User: The target is the bacterial CRISPR-associated endonuclease Cas1: MIDRILDFSSRPARLFVRRHQLMVEQPGQPLRSVPLTEVAVLLVAHPQVTYTQAVLVELTQAGGVMVVCDQRHLPIGLLLPLTGHGLAPPRMRAQADASRPTKKRLWQQIVRAKIRSQAACLESLHLSDFGLRRLVKSVRSGDTTNVEAQAARRYWQFLFGDHALRRDRTATDENLLLNYGYAVLRAIVARAIVAAGLHPALGIHHHHRENAYCLADDLMEPFRPLVDRAVVERCRANPDFVGLDPETKRFLVSRLTGLVELEGQQATLFTACRRLAASLVDVFQKKGRNLLLPQW

The starting design is an 80-residue minibinder: MISIEEVIELFKKILESLNGKVKSYTKRLPSFDDDEIYIFLRFTVEDKDGGRIYIYVYLKMSKNSKTPVILKIQIYEYSS

Where do they meet?

Expert: The binder lays a four-stranded sheet across helices and loops of Cas1. Binder residues F32, Y38 and F40 gather around target F158, with F130 alongside. Binder Y56, Y58, Q74 and Y76 engage target R236, while binder R28 and R42 reach the target loop containing D162. All structures and binding changes here are computed, and none has been checked by measurement.

User: Trial 1 is D34→P/Y38→E. What happens?

Expert: Predicted binding is reduced relative to the starting design. Binder D34, in a loop, forms a salt bridge with target R154, and Y38, on strand 2, rests against target F130 and F158. The variant cannot be placed reliably, so its contacts are unknown. Losing the charge pair could hurt, as could putting a carboxylate against aromatic rings.

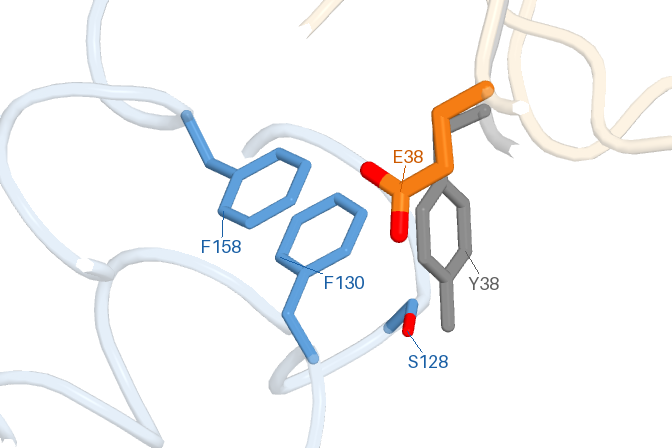
Y38→E near target S128, F130 and F158, with the variant laid onto the earlier pose, the old side chain gray, the new one orange and target residues blue. Only one of the repeated predictions is pictured each time, with dashes for its possible hydrogen bonds; the text goes by what most predictions agree on, which may be fewer bonds.

User: What about S80→N in trial 2?

Expert: It is predicted to be neutral and is not kept. Neither serine nor asparagine at the binder's C-terminus holds a steady contact with Cas1. Binder K72 loses its packing against target H126, at no apparent cost.

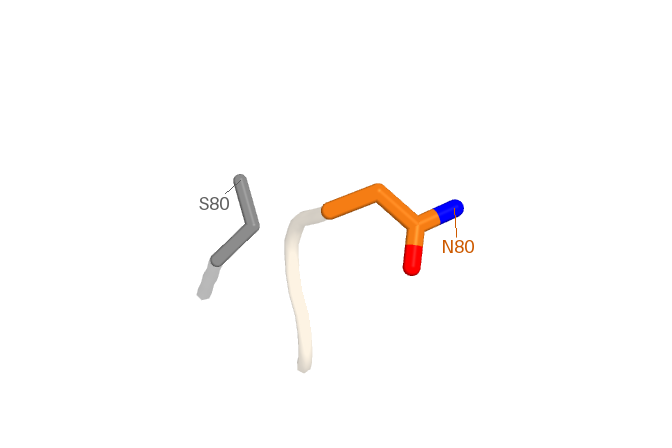
S80→N, with the old binder laid onto the new pose and no target residue near enough to draw.

User: And trial 3, R42→Y?

Expert: This ranks worse than the starting design. On strand 2, R42 pairs with target D162 and leans on P239. Tyrosine cannot supply that positive charge, a plausible reason for the loss, though the variant's placement is too uncertain to confirm it.

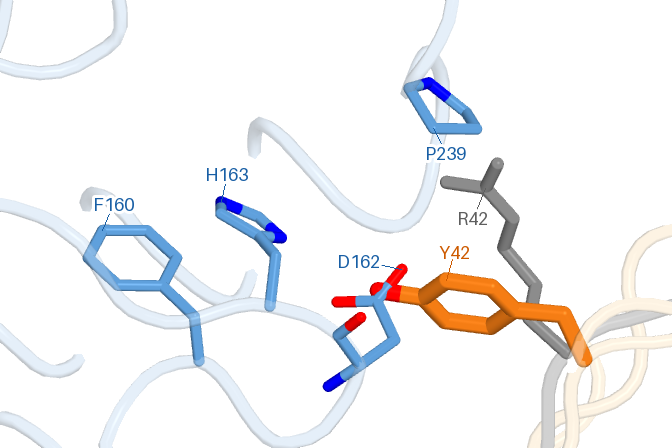
R42→Y, with the variant laid onto the earlier pose beside target F160, D162, H163 and P239.

User: How does F32→L fare in trial 4?

Expert: Predicted binding is unchanged, and F32 stays. From strand 1, its ring touches target R154, Q157 and F158, whereas leucine reaches only F158. A smaller hydrophobic side chain seems sufficient here.

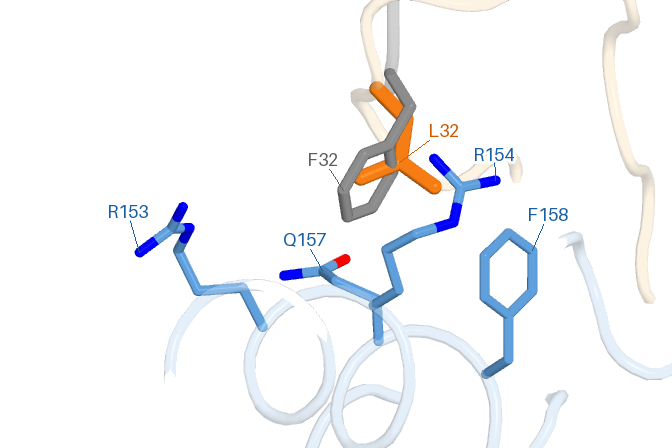
F32→L beside target R153, R154, Q157 and F158.

User: What does Y56→W do in trial 5?

Expert: The mutation is predicted to be deleterious. Y56, on strand 3, lies against target R236 and hydrogen-bonds to its backbone. With tryptophan, no dependable binding arrangement emerges. The larger ring lacks tyrosine's hydroxyl and may fit this spot poorly.

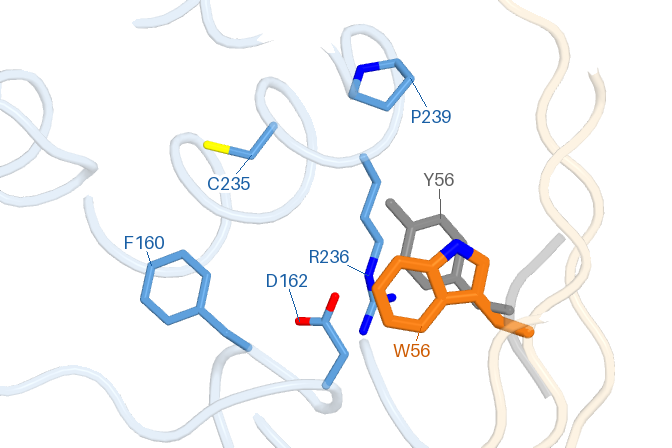
Y56→W with target F160, D162, C235, R236 and P239.

User: Trial 6 is F40→I. What is the result?

Expert: It is predicted to diminish binding, so the starting design remains the running best. F40, on strand 2, nestles among target H126, F130, F158 and G161. The isoleucine variant has no well-defined position on Cas1. A shorter, branched side chain perhaps cannot cover the surface that a flat ring does.

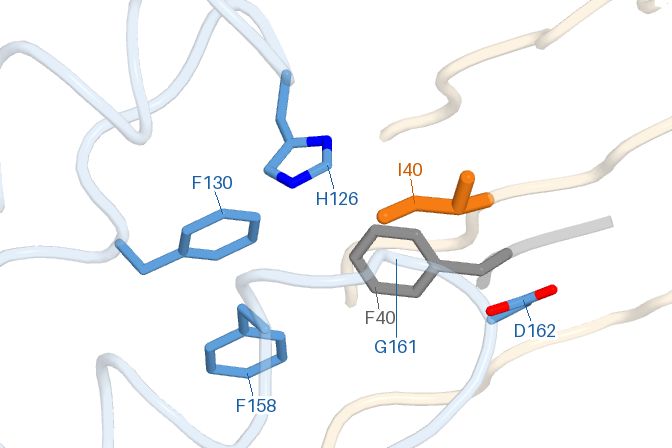
F40→I among target H126, F130, F158, G161 and D162.

User: And Y58→Q in trial 7?

Expert: Predicted binding is improved, making this the running best. On strand 3, tyrosine touches target H126 and R236 and hydrogen-bonds to the latter. Glutamine gives up R236, stays against H126 and hydrogen-bonds to that histidine's backbone, which may suit a slim, flexible amide.

Elsewhere, binder S79 and S80 gain hydrogen bonds to target R234. Binder F40 loses target F130, and binder R52 and Y54 lose their polar links to target D240. The benefit may therefore reflect a wider adjustment.

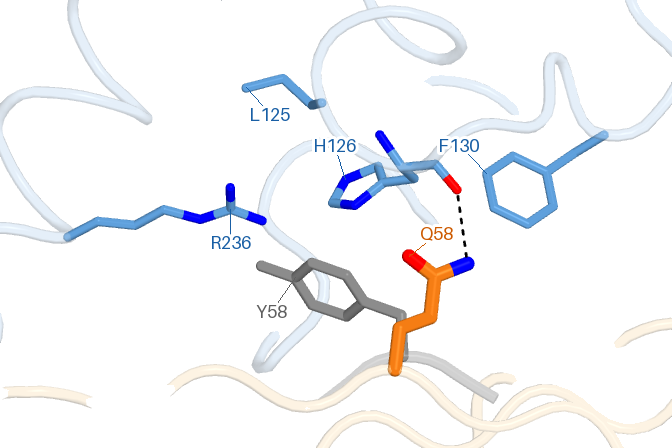
Y58→Q beside target L125, H126, F130 and R236.

User: Trial 8 combines T26→R/P30→V. How does it compare?

Expert: The pair is predicted to boost binding, and both mutations join Q58 in the running best. Both lie on strand 1. T26 only grazes target D162, while arginine rests against H163. P30 contacts target F158, and valine covers Q157 too. Binder F40 also gains contact with target D162, and binder Y76 a hydrogen bond to target R236.

Valine generally suits a strand better than proline, and arginine may complement the nearby acidic D162, but neither mutation can be credited alone.

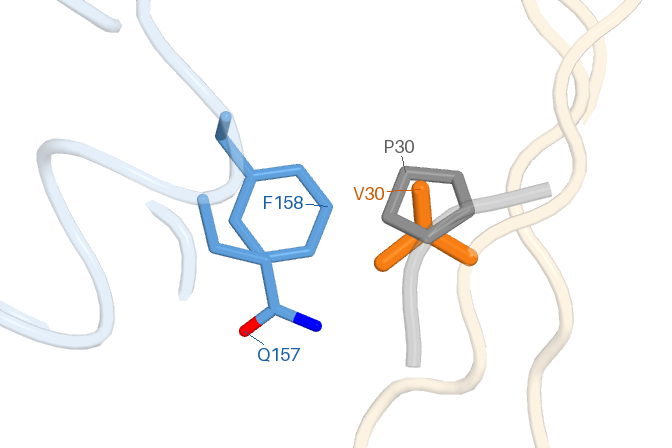
P30→V with target Q157 and F158.

User: What comes of Y54→N/Y76→E in trial 9?

Expert: It ranks far worse than the running best. Y54, on strand 3, covers target A237 and P239. Y76, on strand 4, lies against target R236 and A237 and hydrogen-bonds to R236. Both smaller, polar replacements merely brush the target, and glutamate forms no salt bridge with R236.

Among other shifts, binder R52 regains its salt bridge with target D240, while binder K72 comes near the like-charged target R236. Lost aromatic packing is a likely cause, though the two positions cannot be separated.

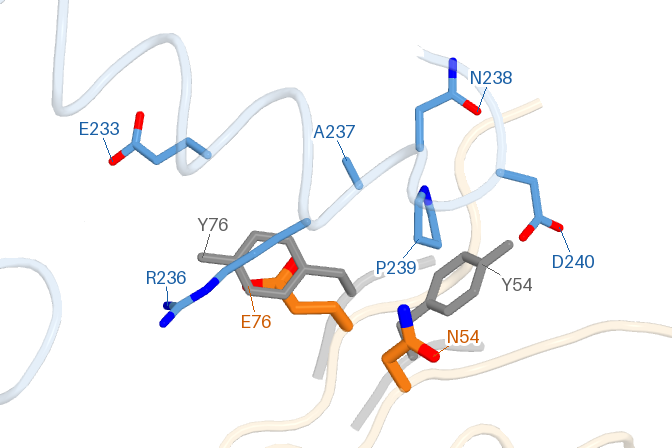
Y54→N/Y76→E near target E233, R236, A237, N238, P239 and D240.

User: How about trial 10, R52→K/K72→L?

Expert: This is predicted to be beneficial, and both mutations are carried forward. At position 52, on strand 3, either side chain scarcely reaches target D240. On strand 4, K72 hydrogen-bonds to the backbone of target S124 and L125 and touches L127. Leucine drops those bonds and sits against H126 and L127. Nonpolar packing may serve better than a partly buried charge, although no variant isolates that change.

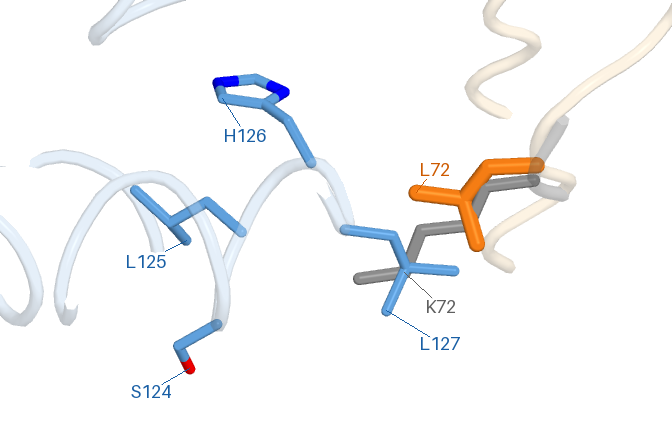
K72→L beside target S124, L125, H126 and L127.

User: Trial 11 is Y54→L/L71→V. What happens?

Expert: Predicted binding is reduced, so neither is kept. Leucine at 54 retains target P239 but loses A237. Position 71, on strand 4, stays marginal, skimming target L127 before and H126 and L127 after. Binder Y78 gains contacts with target P239 and D240, but hydrogen bonds disappear between binder Y76 and target R236, and between the binder's tail backbone and target R234. The Y54 ring may help seat this end of the sheet, though L71→V could contribute.

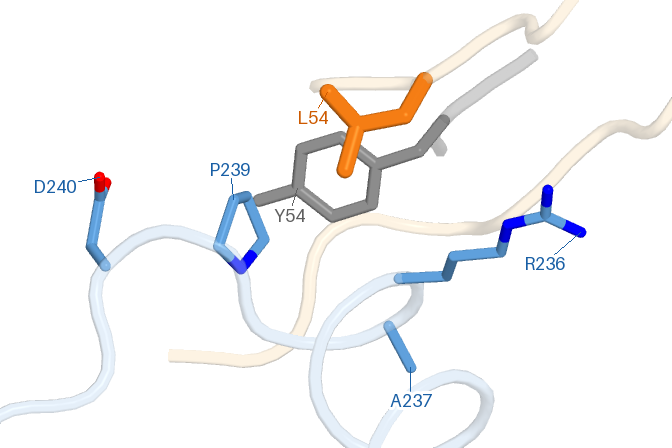
Y54→L with target R236, A237, P239 and D240.

User: And S31→N/F32→L in trial 12?

Expert: The pair is predicted to be neutral, and the running best stands. On strand 1, either residue at 31 only grazes target Q157 and F158. F32 now contacts target F130, R154 and F158, and leucine preserves that set.

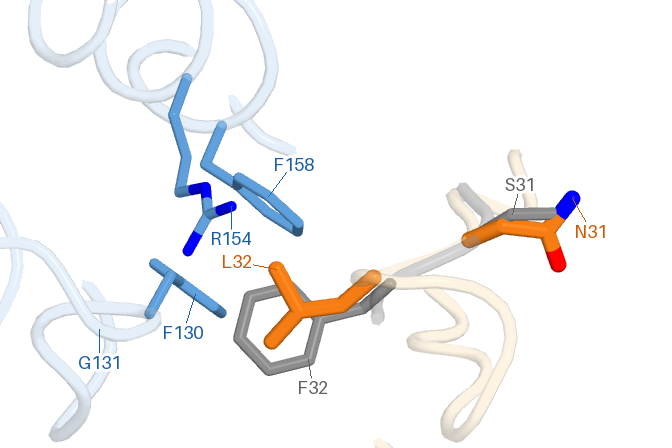
S31→N/F32→L near target F130, G131, R154 and F158.

User: What about F32→L alone in trial 13?

Expert: It ranks about the same and is not adopted. Leucine again matches phenylalanine's contacts with target F130, R154 and F158, suggesting that this position does not require an aromatic ring.

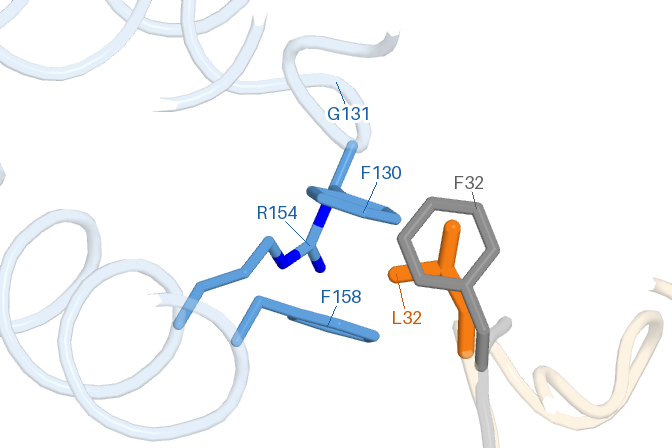
F32→L beside target F130, G131, R154 and F158.

User: How does trial 14, R26→D/Y38→N, turn out?

Expert: It is predicted to be strongly deleterious. In the running best, binder R26 rests on target D162. Aspartate makes no lasting contact, possibly because the two acids repel. Asparagine at 38 keeps target F158 but loses F130. Binder Y76 and S79 also lose hydrogen bonds around target R234 to A237. As in trial 1, a polar replacement for Y38 accompanies a decline, but a second mutation again clouds the cause.

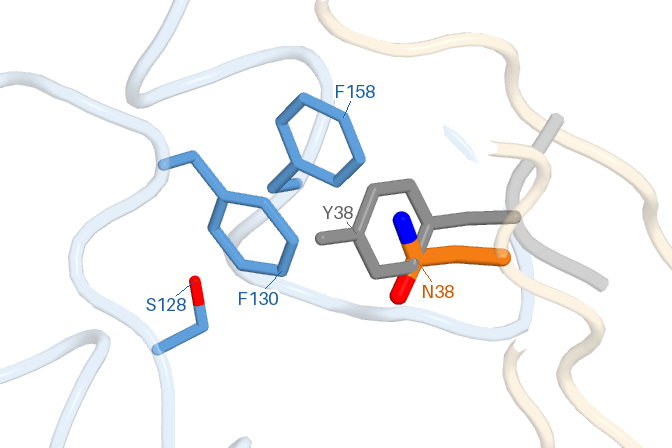
Y38→N with target S128, F130 and F158.

User: Which design is best overall?

Expert: The design from trial 10, carrying T26→R/P30→V/R52→K/Y58→Q/K72→L, ranks far better than the start and has a confidently predicted interface.

Its sequence is: MISIEEVIELFKKILESLNGKVKSYRKRLVSFDDDEIYIFLRFTVEDKDGGKIYIYVQLKMSKNSKTPVILLIQIYEYSS

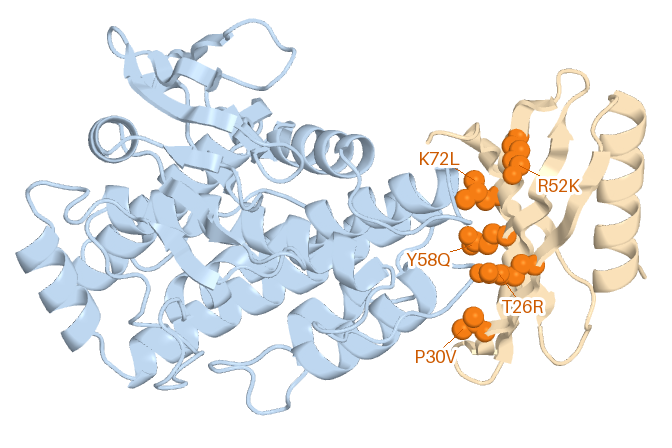
The whole final complex, with the target pale blue, the binder pale orange and side chains that differ from the start as orange spheres.

User: What does this target want from a binder?

Expert: The predictions favor a sheet with hydrophobic cover over target F130 and F158, supplied by binder V30, Y38, F40 and either phenylalanine or leucine at 32. They favor tyrosines at 54, 56 and 76 along target R236 to P239, and arginines at 26, 28 and 42 facing the target's D162 loop. Near target H126 and L127, they favor a hydrogen-bonding glutamine at 58 and a nonpolar leucine at 72. Of the adopted mutations, only Y58→Q is supported on its own, and the case for R28 rests on contacts alone.

They disfavor isoleucine at 40, tyrosine at 42 and tryptophan at 56. Paired mutations also argue against an acid at 26 and against trading the tyrosines at 38, 54 and 76 for smaller side chains.